Redesigning a nanobody against a Sporosarcina helix-hairpin-helix domain-containing protein

The target, a helix-hairpin-helix domain-containing protein: MEPEKPSPVVVDVKGAVNFPGVYALTDENRLIDAIEAAGGYLPNADSRLLNHAMKLKDELVIYVPEVGEVLDGFPAETIGLEGESSSREDGTVNINTASEQELMTIPGIGPSKAAAIVQYREEHGPFPSEKDLTKVSGIGQKTFENLESFISVK

The starting nanobody: QVQLVESGGGLVQAGGSLRLSCGASGTIANILVMGWYRQASGKQRELVASILSDGQTNYADSVKGRFTISRDNAKNTVYLQMNSLKPEDTAVYYCKALDTAGGRRDRYWGQGTQVTVSS

In silico complex, binder last:
């Protein structure tokens, strides 16, 4: 019995990656493999809407938005984003309840800032308003302005 | 266990050339991409060039036209030919490989090789 060969697929990776372009991969590869083939995300990439585990299909367009890019026209059906909308009706991250991992989905928030947010709320209690996030070390007014549309305090 | 070993670094005059090699050993079943990164003192590591299993290559803008990446798939070896070197190219150069066999996402890094370009 001849081993099954992966079927070739060609995908188009666009946006905030090191090397945007067209990449020849296989149907055993996943979206994250295409991102890695494109050299990985740029530092300003917003990967929140990308299902890294999605298997590739031929002619798939993978668009990687930048932090702060308007997301209201992003066509989930066009790139095969399914199952990502199950609990995200408002599209925001609750800074009072989110885990460090969830906080890191906020554009501009890495492991250091996520840990600082969690520590601050453990020490001082829940944030009374979104603006109080500026009290966390490493998050100033400019940083807050860039992320305020992605957070909530519900 | 996969091991990546870089070689070919050294001291070179501006305008000169070096050729880096990175050999992969051990059980790498399906290398999707191999590449070269560099890190100058006090700076973030940056991607310099990459080559995919199908031979497709990519280059950072700062090295286009001067550097050429190539790959010997049979030996799991990647090369970086660096021509017209500038003092700005001074850095530790690291080899990286991504193995995706069996759905794994194993990333391997070499220990680095120093490249110093004198003016």
């Amino acid at each position: 019995m001849e081993p099954e060969k992966p079927s070739p697929v060609v995908v188009d990776v666009k946006g905030a990656v090191n090397f945007p372009g067209v990449y020849a991969l296989t149907d055993e590869n996943r979206l994250i493999d295409a991102i890695e083939a494109a050299g990985g995300y740029l530092p300003n990439a917003d990967s929140r809407l990308l299902n890294h585990a999605m298997k590739l299909k031929d002619e798939l367009v993978i668009y990687v938005p930048e932090v702060g890019e308007v997301l209201d026209g992003f066509p989930a059906e066009t790139i095969g984003l399914e199952g990502e909308s199950s609990s995200r009706e408002d599209g925001t991250v609750n800074i009072n309840t989110a885990s460090e991992q969830e906080l890191m989905t906020i554009p501009g928030i890495g492991p250091s800032k996520a840990a600082a947010i969690v520590q601050y709320r453990e020490e001082h209690g829940p944030f009374p308003s979104e603006k109080d996030l500026t009290k966390v070390s490493g998050i100033g007014q400019k940083t807050f302005e860039n992320l305020e549309s992605f957070i909530s305090v519900k | 266990q996969v091991q990546l070993v870089e070689s070919g670094g050294g001291l070179v005059q501006a305008g000169g050339s070096l050729r880096l090699s990175c050999g992969a050993s051990g059980t790498i079943a399906n290398i999707l991409v191999m590449g070269w990164y560099r890190q100058a003192s006090g700076k973030q590591r940056e991607l310099v060039a990459s080559i995919l299993s199908d031979g497709q290559t990519n280059y950072a803008d700062s090295v286009k036209g001067r550097f050429t990446i190539s790959r010997d798939n049979a030996k799991n070896t990647v090369y970086l030919q660096m021509n017209s070197l500038k003092p700005e190219d001074t850095a530790v150069y690291y080899c990286k490989a991504l193995d995706t066999a069996g759905g794994r996402r194993d990333r391997y890094w070499g220990q680095g090789t120093q490249v110093t370009v004198s003016s």

The site combines a helix carrying target Asp33, Glu36 and Ala37, a strand carrying Tyr23 and Leu25, and a loop carrying Phe19. The nanobody's CDR2 loop lies against the aromatic residues, while CDR3 faces the acidic ones. Numbering runs sequentially along each chain rather than following an antibody scheme.

All structures and effects on binding here are computed, not measured. Replacements are always made in the binder, starting from the best version so far, the working design.

Should replacing arginine 105 with threonine and arginine 107 with glycine weaken binding?

Result: Yes, predicted binding is worse. Arg105 forms a salt bridge with target Asp33, and Arg107 with Glu36. Neither replacement can pair charges in this way, a likely cause, although the design has no reliable placement to inspect.

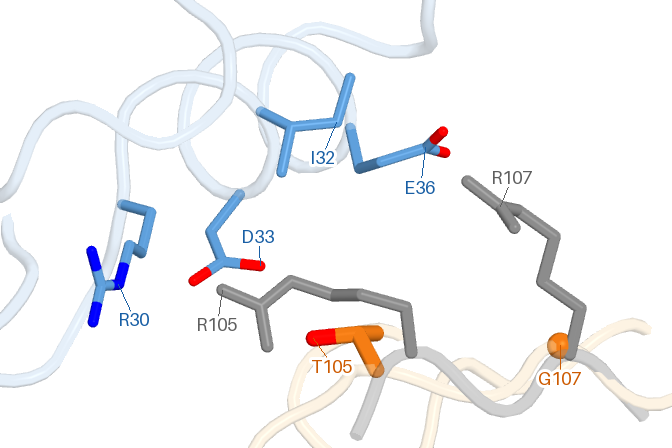
Arginine 105 to threonine and arginine 107 to glycine are overlaid on the earlier pose, with old side chains gray, new ones orange, and target Arg30, Ile32, Asp33 and Glu36 blue. In every panel, a dashed line is a polar contact in that particular model; the description keeps to bonds found in a majority of the models.

How does arginine 105 to lysine alone alter the interaction?

Result: The modelled interaction is diminished, and the binder's position is uncertain. Lysine keeps the charge, so arginine's broad, flat end group probably matters for pairing with target Asp33 while resting against Arg30 and Ile32.

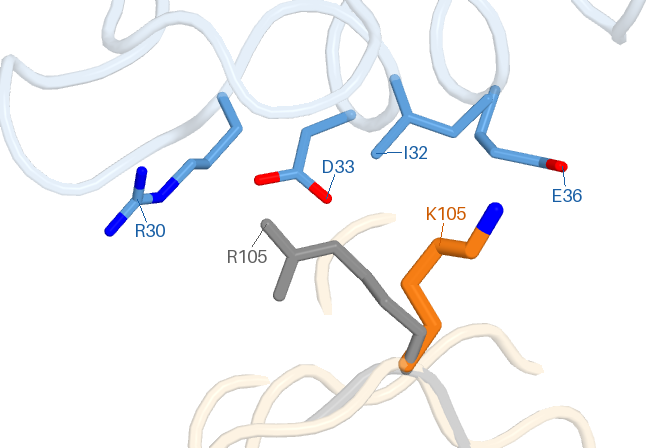
Arginine 105 to lysine is overlaid on the earlier pose beside target Arg30, Ile32, Asp33 and Glu36.

Gain, loss or no change from leucine 52 to arginine with arginine 107 to lysine?

Result: A predicted loss, with no dependable pose. Leu52 lies against target Tyr23 and Ala37, where a charge may fit poorly, and lysine may not reproduce the Arg107 bridge to Glu36. Either replacement could be responsible.

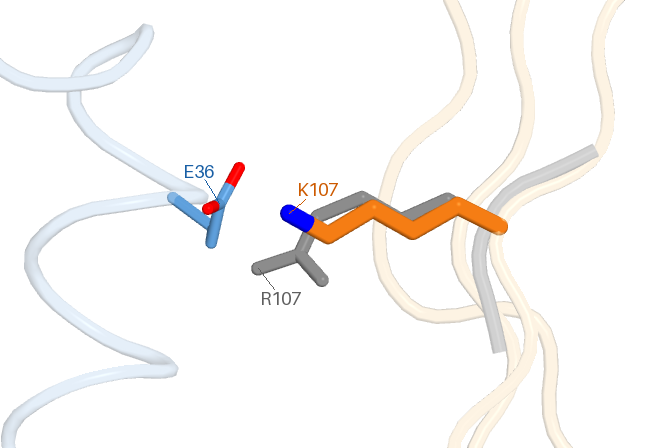
Arginine 107 to lysine is overlaid on the earlier pose beside target Glu36.

Is aspartate 54 to asparagine predicted to strengthen binding?

Result: Yes, it appears to, and this becomes the working design. Aspartate only grazes target Ala24, whereas asparagine hydrogen-bonds to its backbone. A neutral amide, able to donate a hydrogen bond, plausibly suits this strand better than an acid. The gain comes despite binder Leu32 losing contact with target Leu25.

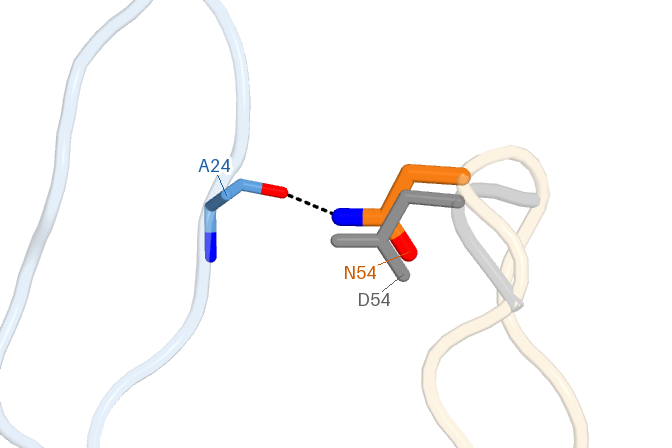
Aspartate 54 to asparagine is shown beside target Ala24.

Should a design with serine 50 to tyrosine and threonine 100 to arginine bind worse than the working design?

Result: Yes, it is predicted to be far worse. Ser50 only brushes target Phe19, as Thr100 does Asn29 and Asp33. The larger side chains may crowd the interface, but without a trustworthy pose that remains a guess.

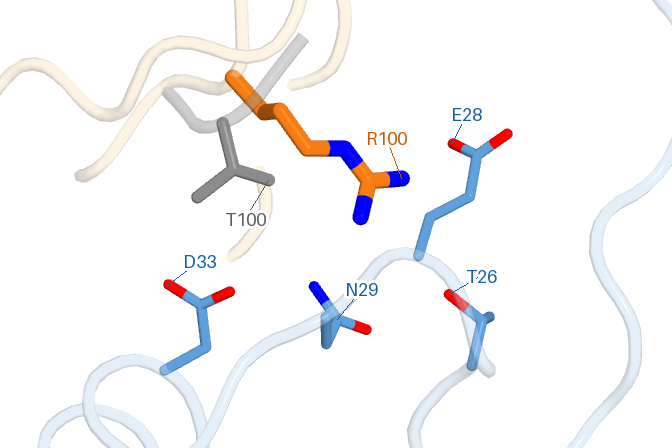
Threonine 100 to arginine is overlaid on the earlier pose near target Thr26, Glu28, Asn29 and Asp33.

What do asparagine 30 to aspartate and asparagine 54 to glycine do to the interaction?

Result: They leave it about the same in the prediction, so the working design stays. Binder position 30 makes no lasting contact either way. Glycine gives up the bond to target Ala24, suggesting that the earlier gain may owe more to removing aspartate than to adding that bond.

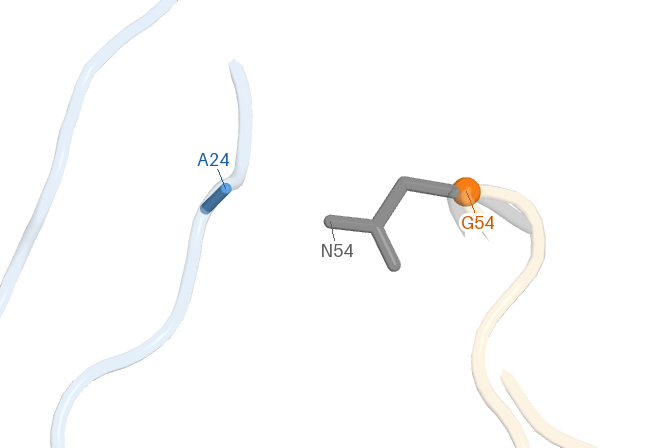
Asparagine 54 to glycine is shown beside target Ala24.

Do leucine 32 to methionine and serine 50 to histidine bring a gain, a loss or no change?

Result: A predicted gain, and both are carried forward. Flexible Met32 keeps contact with target Asp33 and reaches Leu25. His50 rests against target Ala37 and hydrogen-bonds to its backbone, where serine merely skimmed Phe19. Further hydrogen bonds link binder Asn58 to the Ala37 backbone, Thr100 to target Asn29, and the Gly102 backbone to target Glu28. The two replacements' contributions cannot be separated.

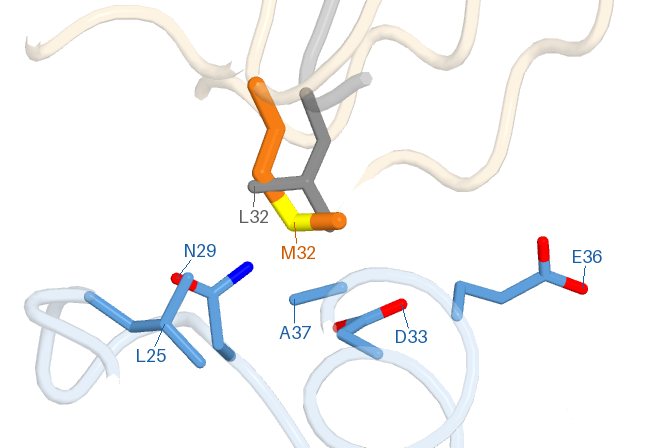
Leucine 32 to methionine is shown among target Leu25, Asp33 and Ala37.

Is stronger binding expected from glycine 102 to aspartate with arginine 105 to glutamate?

Result: No, predicted binding is far weaker. Asp102 trades a backbone hydrogen bond to target Glu28 for a negative charge beside it. Glu105 still touches target Asp33, but like charges replace the salt bridge. Repulsion is the likely explanation.

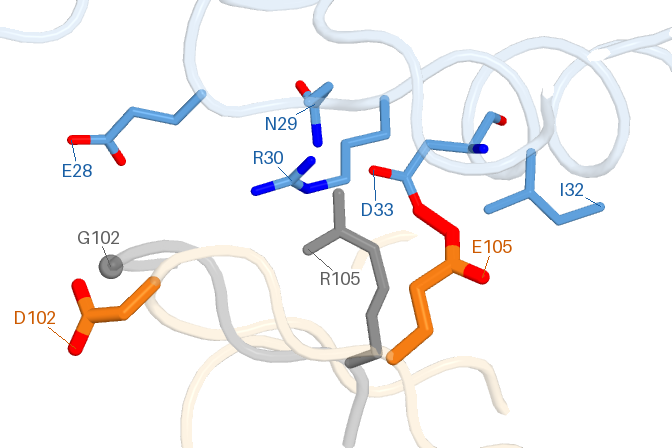
Glycine 102 to aspartate and arginine 105 to glutamate are shown near target Glu28, Arg30, Ile32 and Asp33.

Should asparagine 58 to lysine with glycine 102 to alanine make binding worse?

Result: Yes, far worse in the prediction. Lys58 lies against target Phe19 and Tyr23 but lacks asparagine's hydrogen bonds to Tyr23 and the Ala37 backbone. Ala102 loses the bond to target Glu28, and binder Lys96 loses its salt bridge with Glu36. Any of these losses may contribute.

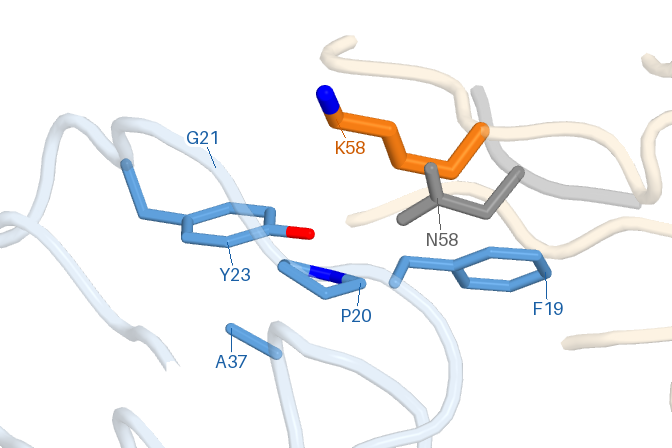
Asparagine 58 to lysine is shown with target Phe19, Tyr23 and Ala37.

How does the interaction respond to asparagine 58 to arginine with glycine 102 to isoleucine?

Result: The computed interaction is greatly diminished. Arg58 hydrogen-bonds to target Tyr23 and the Val22 backbone, but not to Ala37, and Ile102 has no stable contact. Both designs altering these positions lose the same bonds to target Ala37 and Glu28, so neither shows which position matters more.

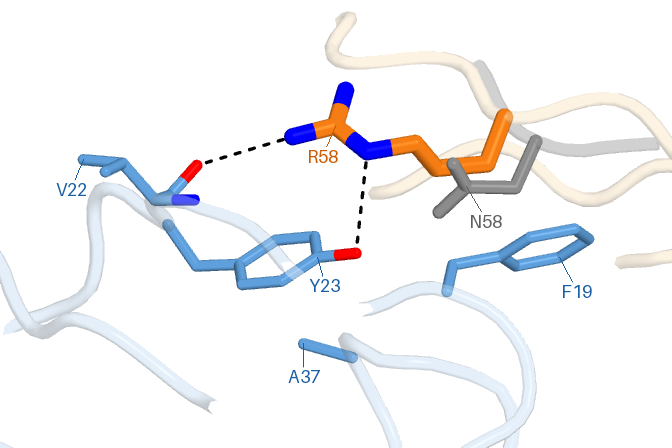
Asparagine 58 to arginine is shown with target Phe19, Val22, Tyr23 and Ala37.

Gain, loss or no change from tyrosine 59 to lysine with leucine 98 to tyrosine?

Result: A predicted gain, and both join the working design. Position 59 hardly meets target Phe19 before or after. Tyr98 keeps leucine's contact with target Glu36 and adds packing and a hydrogen bond to Asp33, making it the likelier contributor, though it is not tested alone. The bonds from binder Thr100 and Gly102 disappear, so they seem dispensable here.

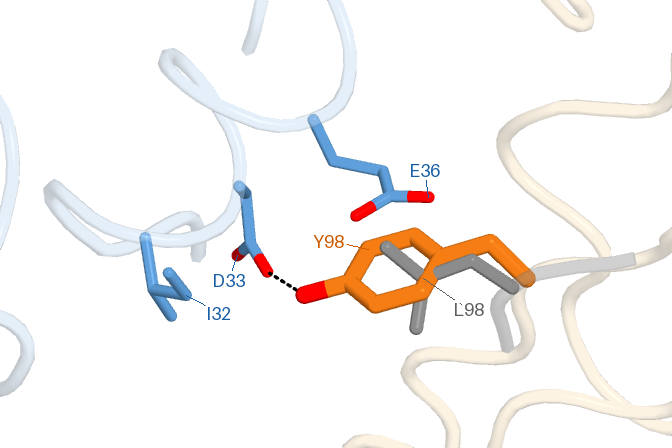
Leucine 98 to tyrosine is shown near target Ile32, Asp33 and Glu36, with the old binder overlaid on the new pose.

Is a design with histidine 50 to phenylalanine and tyrosine 98 to phenylalanine predicted to bind more strongly?

Result: No, it appears to bind far more weakly. Phe50 touches more of the target, including Phe19, Ala38 and Gly39, and Phe98 keeps its packing. Yet hydrogen bonds vanish from binder positions 50 and 58 to target Ala37, and from 98 to Asp33. Rings alone apparently cannot stand in for this set of polar contacts.

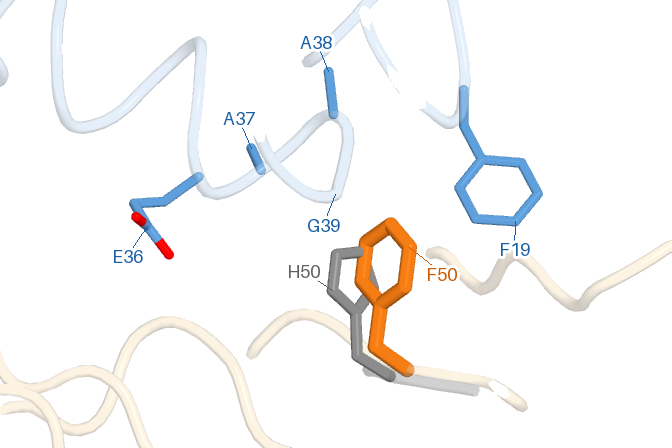
Histidine 50 to phenylalanine is shown with target Phe19, Ala37, Ala38 and Gly39.

Should leucine 52 to phenylalanine with asparagine 54 to glycine weaken binding?

Result: Yes, predicted binding is far worse. Phe52 touches target Tyr23 as well as Ala37, but Gly54 loses the Ala24 bond and the binder shifts. Its Met32 leaves target Leu25 and Ala37, and its Gln56 loses a hydrogen bond to the Val22 backbone. Since an earlier design tolerates Gly54, the bulkier ring is the stronger suspect.

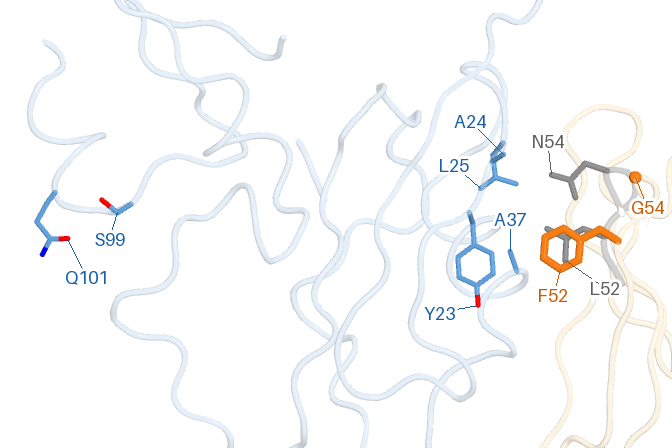
Leucine 52 to phenylalanine and asparagine 54 to glycine are shown near target Tyr23, Ala24, Leu25 and Ala37.

How do asparagine 54 to aspartate and asparagine 58 to serine alter the interaction?

Result: The modelled interaction is diminished. Asp54 undoes an earlier favorable replacement and loses the bond to target Ala24. Ser58 still touches target Phe19 but seems too short to bond with Tyr23 and Ala37.

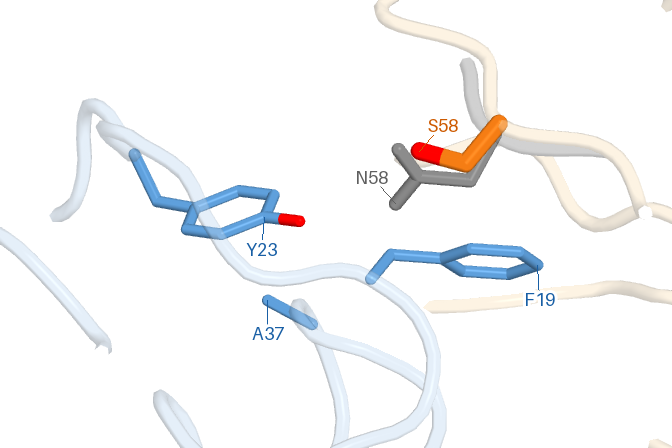
Asparagine 58 to serine is shown with target Phe19, Tyr23 and Ala37.

Is there a gain, a loss or no change from asparagine 54 to histidine with tyrosine 98 to lysine?

Result: A large predicted loss. His54 touches target Ala24 without hydrogen-bonding, and binder Met32 loses contact with Ala37. Lys98 forms salt bridges with target Asp33 and Glu36, which look favorable, so the contacts do not fully explain the size of the loss.

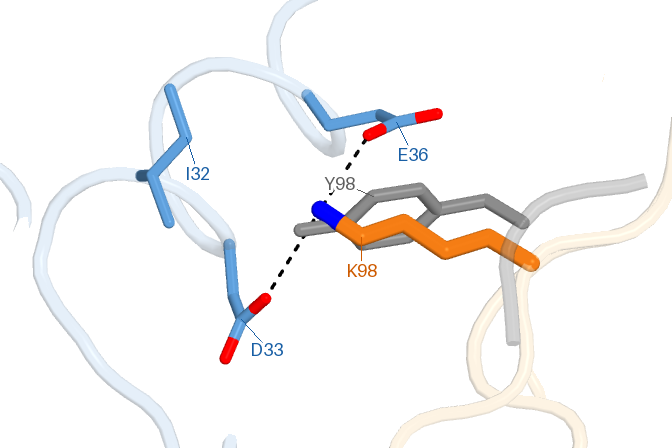
Tyrosine 98 to lysine is shown beside target Ile32, Asp33 and Glu36.

The best design overall combines leucine 32 to methionine, serine 50 to histidine, aspartate 54 to asparagine, tyrosine 59 to lysine and leucine 98 to tyrosine. Its interface is modelled with confidence, and its predicted binding is far better than the starting nanobody's.

Its sequence: QVQLVESGGGLVQAGGSLRLSCGASGTIANIMVMGWYRQASGKQRELVAHILSNGQTNKADSVKGRFTISRDNAKNTVYLQMNSLKPEDTAVYYCKAYDTAGGRRDRYWGQGTQVTVSS

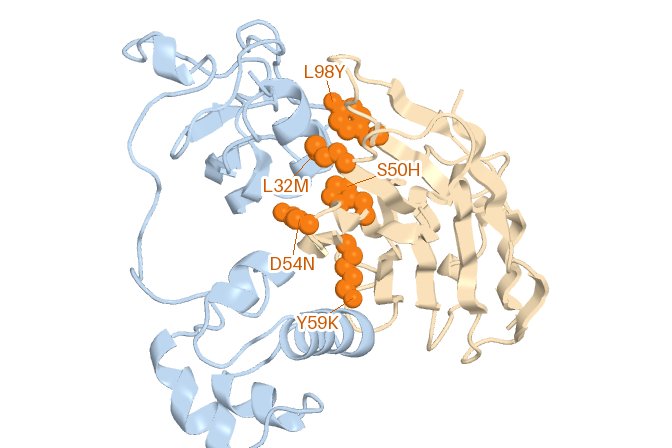
The whole complex shows the target in pale blue and the binder in pale orange, with side chains that differ from the start as orange spheres.

Against this target, the predictions favor well-fitted hydrogen-bonding side chains in CDR2. Binder His50 and Asn58 meet the target's Ala37 backbone, Asn58 also bonds to Tyr23, and Asn54 and Gln56 meet the strand backbone at Ala24 and Val22. Moderately sized nonpolar residues surround them: binder Met32 against target Leu25, Asp33 and Ala37, Leu52 against Ala37, and Leu47 against Phe19 and Gly39.

Along the acidic helix, they favor binder Arg105 paired with target Asp33, Lys96 and Arg107 paired with Glu36, and Tyr98 lying across both acids while bonding to Asp33. Arginine is preferred to lysine at 105, and asparagine to aspartate at 54. With less certainty, because the replacements come in pairs, the predictions argue against acids at 102 and 105, bulkier residues at 52, longer or shorter ones at 58, lysine at 98, and rings that cannot hydrogen-bond at 50 and 98.